Interviewer: The starting design is a 66-residue minibinder: SVDRKILAELEALLKGMLKYRNNKEIAKKYYDMAIEIIEKNKLDPDNIYVKFLIKKLKVYKERFIQ

Its target is immunity protein 8 of a bacterial polymorphic toxin system: MFVRAELRSLFSSDVDDLRSYSSAESFRVTVRAMIGPKGEPGEESFDFDVCSPAWLADELGRRPLIAGRCRLFMAQFSYEAVEGYVLQQIAGATGDDWGEVAAKLSRWAYWEFEDYVVSPGC

The predicted pose of the binder on its target:
């Protein structure tokens, strides 16, 4: 039997209401997706930045490079597009247990436990 | 709206609990500090970020302290 992921909620500490957020031309919003095993209780956080091309241009004016992991780019913030992206990533992330699923989700988002899973004596 | 500085401090305390997950006494110190901040600042329990921070604190307490 294999495990599937389910989106519990999607929000940000940067804005009070992500659903109604109306972005400027230059923006970067950290989005937290709470995701857990489908059909079971529990959830863990998976974070990524939603960034505009204008924000990227500004940042590259101040530093020589920016890594792309955990970043999603769009011209205008759209809650529906961001949610659709997360659901698409979730659909592709299945495995034998939750740890395998979470590791696949960590390919595109920062998983709250990713820095601690390399300690196998846990 | 909730003060972003306070939210960042709570995040750092949660990370402290995870960092010291194998030391019940230290993890408890981080938990107690986070609870004190929540009580001192009377954070809005209906704010979605506050709700998830409180829920995460309870999960970490059960997992690392009990």
């Amino acid at each position: 039997m294999f495990v599937r992921a389910e989106l519990r909620s999607l929000f940000s500490s940067d804005v009070d209401d992500l659903r109604s957020y109306s972005s400027a031309e230059s923006f970067r919003v950290t989005v937290r997706a709470m995701i857990g095993p489908k059909g079971e209780p529990g959830e863990e956080s998976f974070d990524f930045d939603v960034c505009s091309p204008a924000w990227l241009a500004d940042e590259l004016g101040r530093r020589p490079l920016i890594a792309g992991r955990c970043r999603l780019f769009m011209a205008q913030f759209s809650y529906e597009a961001v949610e659709g992206y997360v659901l698409q990533q979730i659909a592709g992330a299945t495995g034998d247990d939750w740890g395998e699923v979470a590791a696949k989700l960590s390919r595109w988002a920062y998983w709250e436990f990713e820095d601690y899973v390399v300690s196998p004596g846990c | 709206s909730v003060d972003r500085k306070i939210l960042a401090e709570l995040e750092a305390l949660l990370k402290g609990m995870l960092k010291y997950r194998n030391n019940k006494e230290i993890a408890k110190k981080y938990y107690d500090m986070a609870i004190e901040i929540i009580e001192k600042n009377k954070l809005d329990p209906d704010n979605i970020y506050v709700k998830f921070l409180i829920k995460k604190l309870k999960v970490y307490k059960e997992r690392f302290i009990q």

How does the binder sit?

Designer: Every structure and binding outcome here is computed rather than measured. The binder lays helices 1 and 3 against the target. From helix 1, R4 and E11 form salt bridges with the target's D14 and R32, and L18 rests on its F113 and Y116. Binder R21, in a loop, also lies against Y116.

On helix 3, I48, Y49 and F52 gather around F11 on a target strand, with F52 also reaching the target's M34. Binder K55 and K56 pair with the target's E43 and E112, while Y60 hydrogen-bonds to E112 and leans on F113.

Interviewer: What happens with R4K and R63H?

Designer: R4 pairs with the target's D14, and R63 only grazes its E44 and F113. Predicted affinity falls, and the mutant has no reliable placement on the target. Shorter side chains may reach those acidic residues less well, but neither edit can be blamed alone.

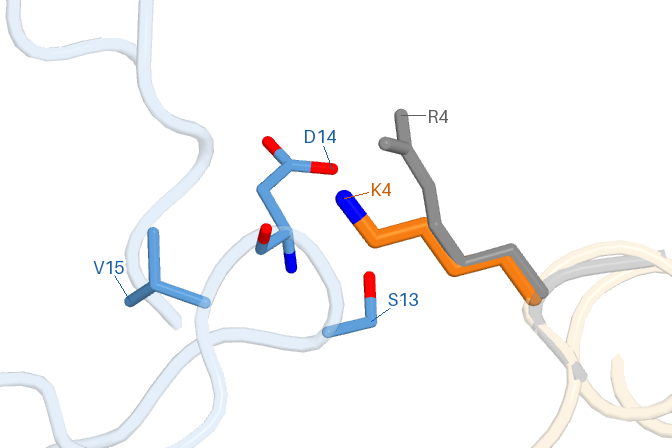
R4K, overlaid on the parent's pose, with the old side chain in gray, the new one in orange and target S13, D14 and V15 in blue. The close-ups each come from a single predicted structure, whose polar contacts are dashed; the description keeps to bonds found in a majority of the models.

Interviewer: And L53V?

Designer: L53, on helix 3, makes no consistent contact with the target. The modelled interface improves, so L53V enters the parent sequence, the best design so far, on which each new mutant is built. Valine makes no lasting contact either, so the contacts don't explain the gain.

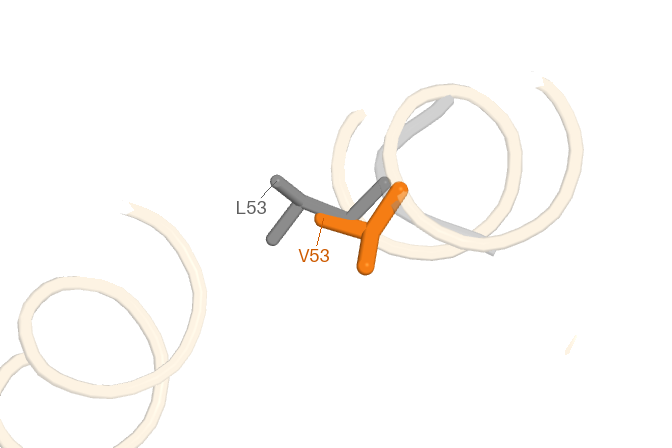
L53V, with no target residue near enough to be drawn.

Interviewer: What about I48K?

Designer: I48 lies against the target's F11. This mutant is a poorer predicted binder, and its position on the target becomes uncertain. A charged side chain is probably costly to shield from water beside that nonpolar ring.

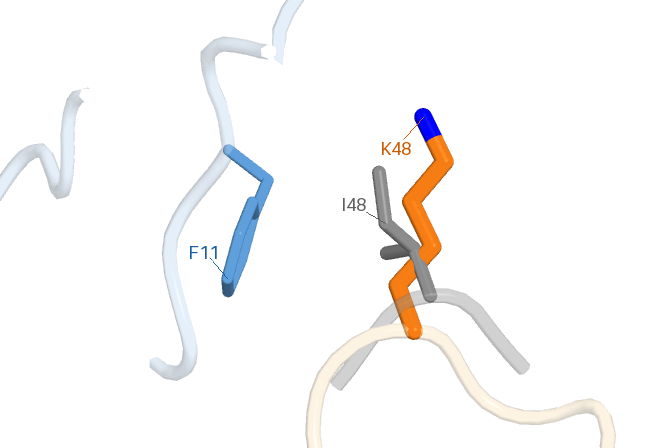
I48K beside target F11.

Interviewer: How do K19V and F52W fare together?

Designer: K19, on helix 1, brushes the target's Y116, while F52 nestles among its F11, R32 and M34. Predicted affinity falls, and no dependable pose emerges. Tryptophan may be too bulky for the space phenylalanine fills, although K19V could contribute.

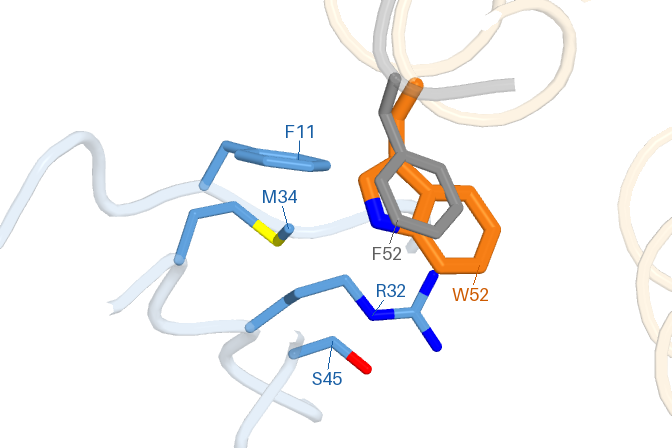
F52W with target F11, R32, M34 and S45.

Interviewer: Suppose the edits are K55I and F64Y.

Designer: K55 forms a salt bridge with the target's E43, and F64, late in helix 3, just reaches its F113. The modelled interface deteriorates sharply, leaving no trustworthy arrangement to inspect. Isoleucine puts a greasy group near an acid, and tyrosine adds a hydroxyl near a nonpolar ring. Either might be responsible.

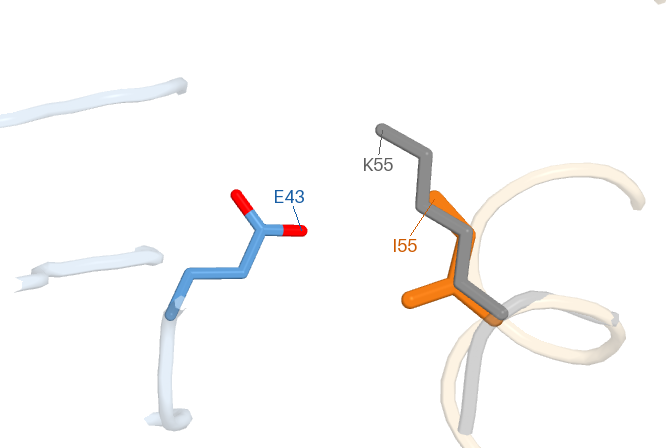
K55I, overlaid on the parent's pose, with target E43.

Interviewer: What do F52E and Y60K do?

Designer: F52 sits on the target's F11, R32 and M34, and Y60 engages its E112 and F113. The result is a far poorer predicted binder that cannot be placed with confidence. The new charges look complementary to R32 and E112, but apparently cannot make up for the lost aromatic packing.

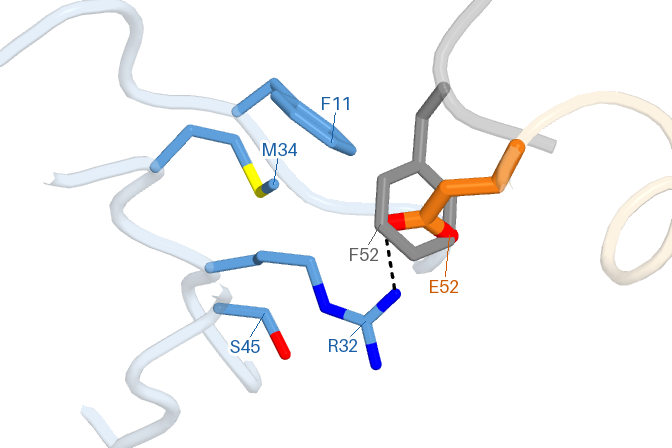
F52E with target F11, R32, M34 and S45.

Interviewer: And Y49S with K56R?

Designer: Y49 rests on the target's F11 and S13, and K56 pairs with its E112. Predicted affinity rises, and both edits join the parent sequence. S49 only skims the target, R56 keeps the salt bridge, and binder F52 now also meets the target's S45. The smaller serine may let the helix settle closer, or arginine's broad charged group may suit E112 better.

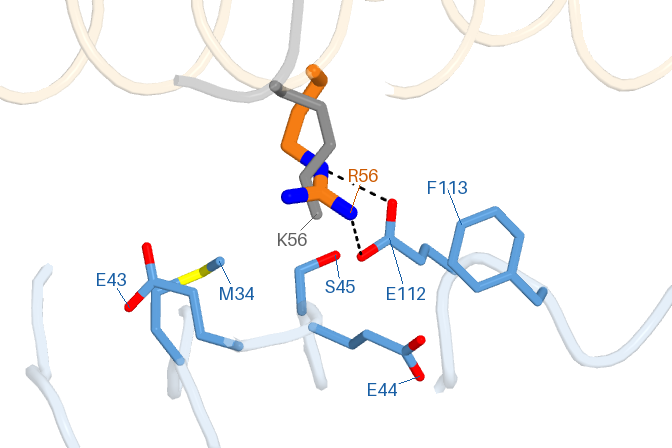
K56R with target residues including E43, S45 and E112.

Interviewer: What does K19Q do on its own?

Designer: In the current parent sequence, K19 has no sustained contact with the target. Predicted affinity is about unchanged, so the lysine stays. Glutamine merely brushes the target's Y116, which suggests a position at the margin of the interface.

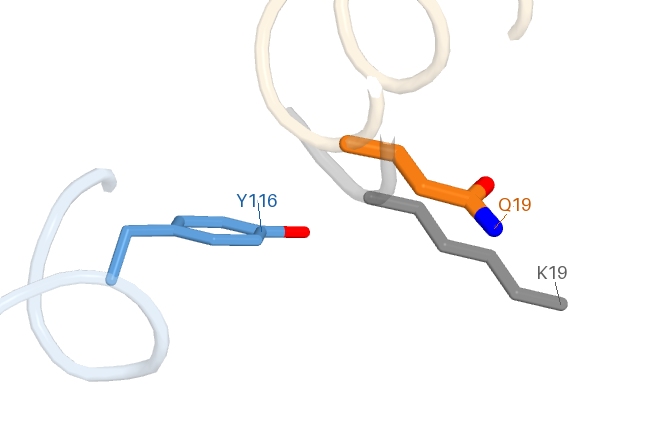
K19Q near target Y116.

Interviewer: How about Y31R and I48Q?

Designer: Y31, on helix 2, has no regular target partner, and I48 lies on the target's F11. The modelled interface improves, and both edits carry forward. R31 likewise finds no partner, Q48 still rests on F11, and binder F64 now settles against the target's F113. Glutamine can cover F11 without the charge that lysine brought, which may be why it is tolerated. The gain itself could come from either edit.

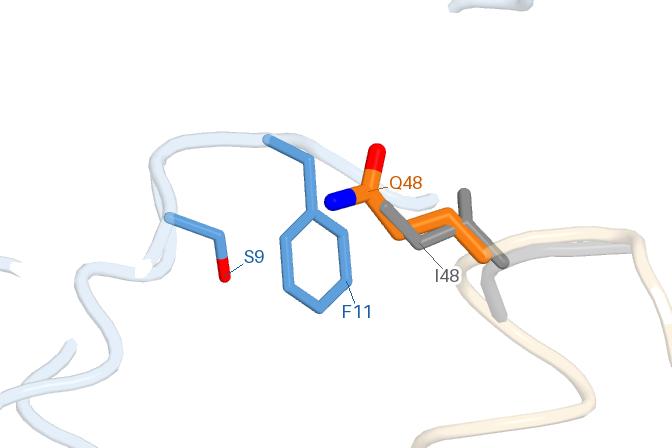
I48Q with target S9 and F11.

Interviewer: What happens with F52R?

Designer: F52 now contacts the target's F11, R32, M34 and S45, all on strands. Predicted affinity falls steeply. Of those partners, arginine keeps only F11. Elsewhere, binder Q48 loses F11 and L18 loses the target's Y116, although R21 and F64 pick up its D115 and Y116. A flexible, positive chain probably fills this site poorly, especially beside the positive R32.

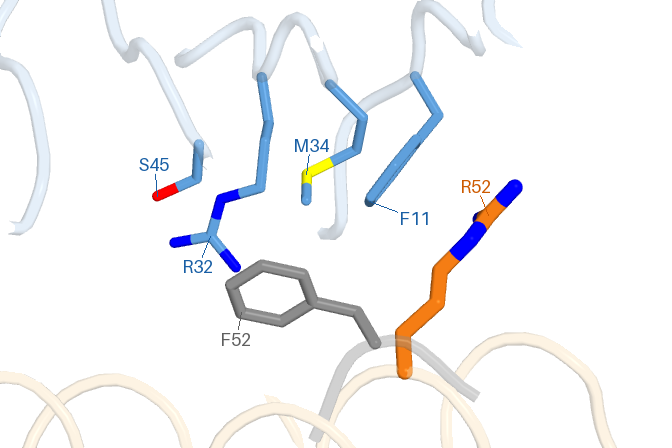
F52R with target F11, R32, M34 and S45.

Interviewer: And L7Y together with R21P?

Designer: L7, on helix 1, lightly touches the target's S13, and R21 lies along its Y116. This mutant is a much poorer predicted binder. Y7 presses on S13 and P21 still meets Y116, but a salt bridge that the parent makes between binder R63 and target E44 disappears. Proline may constrain the loop, or the larger tyrosine may shift the binder.

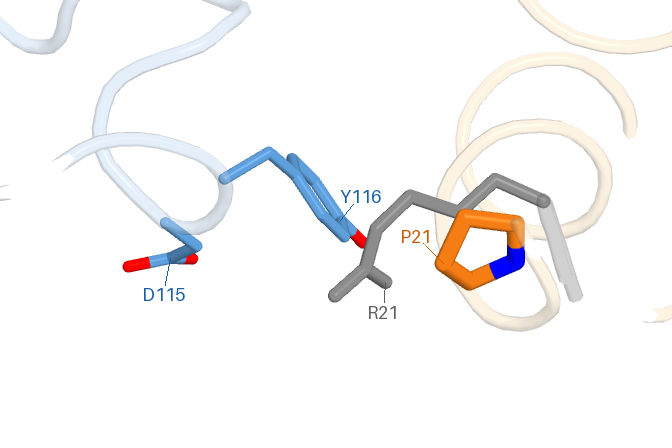
R21P with target D115 and Y116.

Interviewer: What comes of I54K and K55S?

Designer: Both are on helix 3, and neither old residue holds a steady target contact now that K55's early salt bridge has faded. Predicted affinity rises, and the parent sequence takes both edits. K54 has no consistent partner and S55 only grazes the target's E43, so the contacts offer little explanation.

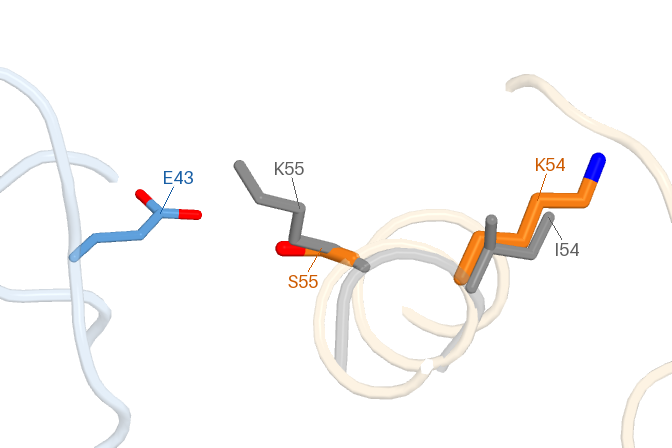
K55S and I54K with target E43.

Interviewer: How does the mutant with R4H and R21W do?

Designer: By now R4 only skims the target's S13 and D14, while R21 still rests on its Y116. The modelled interface deteriorates. Yet H4 hydrogen-bonds to the target's S13 backbone and to D16, and lies against D14 and V15, while W21 keeps Y116. These contacts don't account for the decline, and they show that touching more of the target is no guarantee of a better prediction.

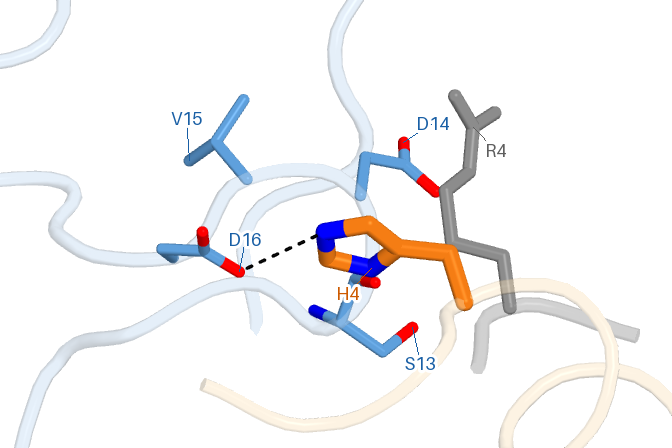
R4H with target S13, D14, V15 and D16.

Interviewer: What about L18W and Q48V?

Designer: L18 sits against the target's F113 and Y116, and Q48 against its F11. There is a large fall in predicted affinity. Both new residues keep those partners, but binder Y60 stops packing against the target's E112, and F64 gains its Y116. The bulky tryptophan may disturb how helix 3 meets this loop, though an effect of valine can't be excluded.

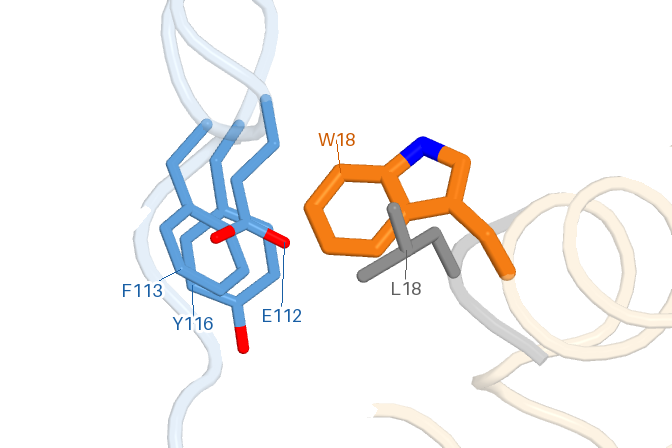
L18W with target E112, F113 and Y116.

Interviewer: And E11Y with L18F?

Designer: E11 makes the salt bridge to the target's R32, and L18 contacts its F113 and Y116. The modelled interface deteriorates greatly. Y11 gives up the bridge and lies on the target's S13. F18 keeps leucine's partners and adds the target's E112, while binder Y60 and F64 lose their packing against E112 and F113 respectively. The missing charge pair, crowding at position 18, or both could be the cause.

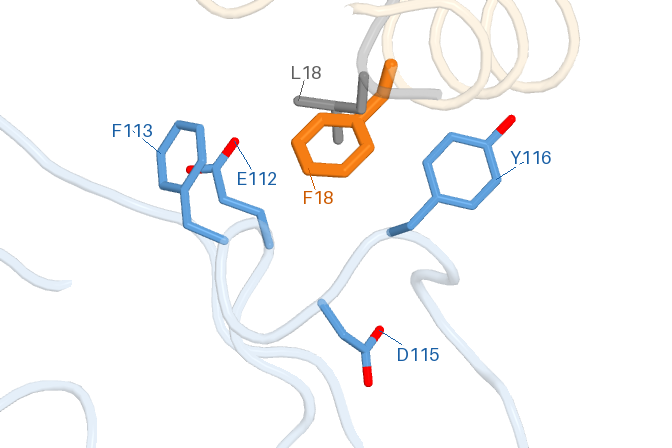
L18F with target E112, F113, D115 and Y116.

Interviewer: What does F52Q do?

Designer: F52 occupies the site formed by the target's F11, R32, M34 and S45. The mutant is a far poorer predicted binder. Glutamine still touches F11, R32 and M34, and even hydrogen-bonds to R32, but it misses S45, and binder F64 comes off the target's F113. A hydrogen bond seems a weak substitute for a broad nonpolar ring here.

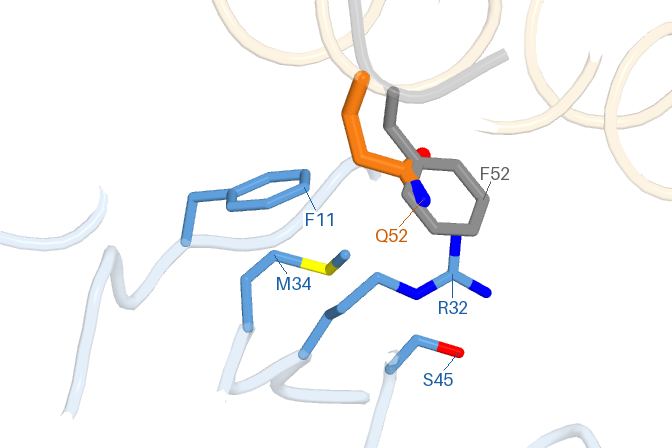
F52Q with target F11, R32, M34 and S45.

Interviewer: Which design comes out best overall?

Designer: The one carrying Y31R, I48Q, Y49S, L53V, I54K, K55S and K56R. It is a far better predicted binder than the starting design, and its interface is modelled with confidence. Its sequence is: SVDRKILAELEALLKGMLKYRNNKEIAKKYRDMAIEIIEKNKLDPDNQSVKFVKSRLKVYKERFIQ

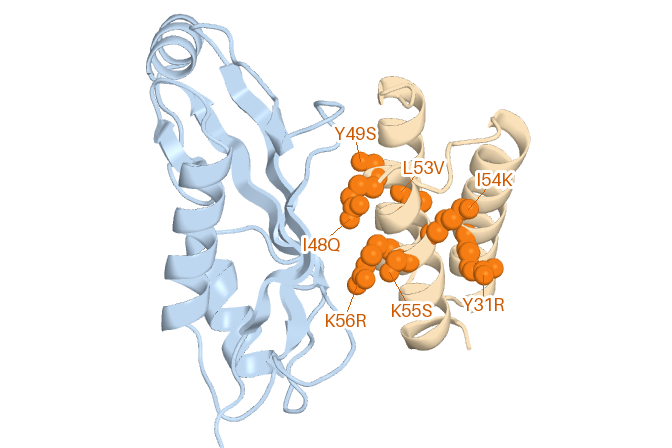
The whole final complex, with the target in pale blue, the binder in pale orange and side chains that differ from the start as orange spheres.

Interviewer: So what does this target want from a binder?

Designer: Most clearly, the predictions favor phenylalanine at binder position 52, set among the target's F11, R32, M34 and S45. Beside it, they favor an uncharged residue at 48, such as glutamine, to cover F11.

The target's loop bearing E112, F113 and Y116 is the other main site. In the favored design, binder L18, Y60 and F64 offer nonpolar surfaces to F113, Y60 hydrogen-bonds to E112, and L18 and R21 lie on Y116. Complementary charges complete the interface: binder E11 with target R32, R56 with target E112, and R63 with target E44. Small serines suit binder positions 49 and 55.

The predictions argue against charged or polar replacements at 52 and lysine at 48. More tentatively, since these edits come in pairs, they disfavor tryptophan at 52, aromatic bulk at 18, and giving up binder E11, R21 or Y60.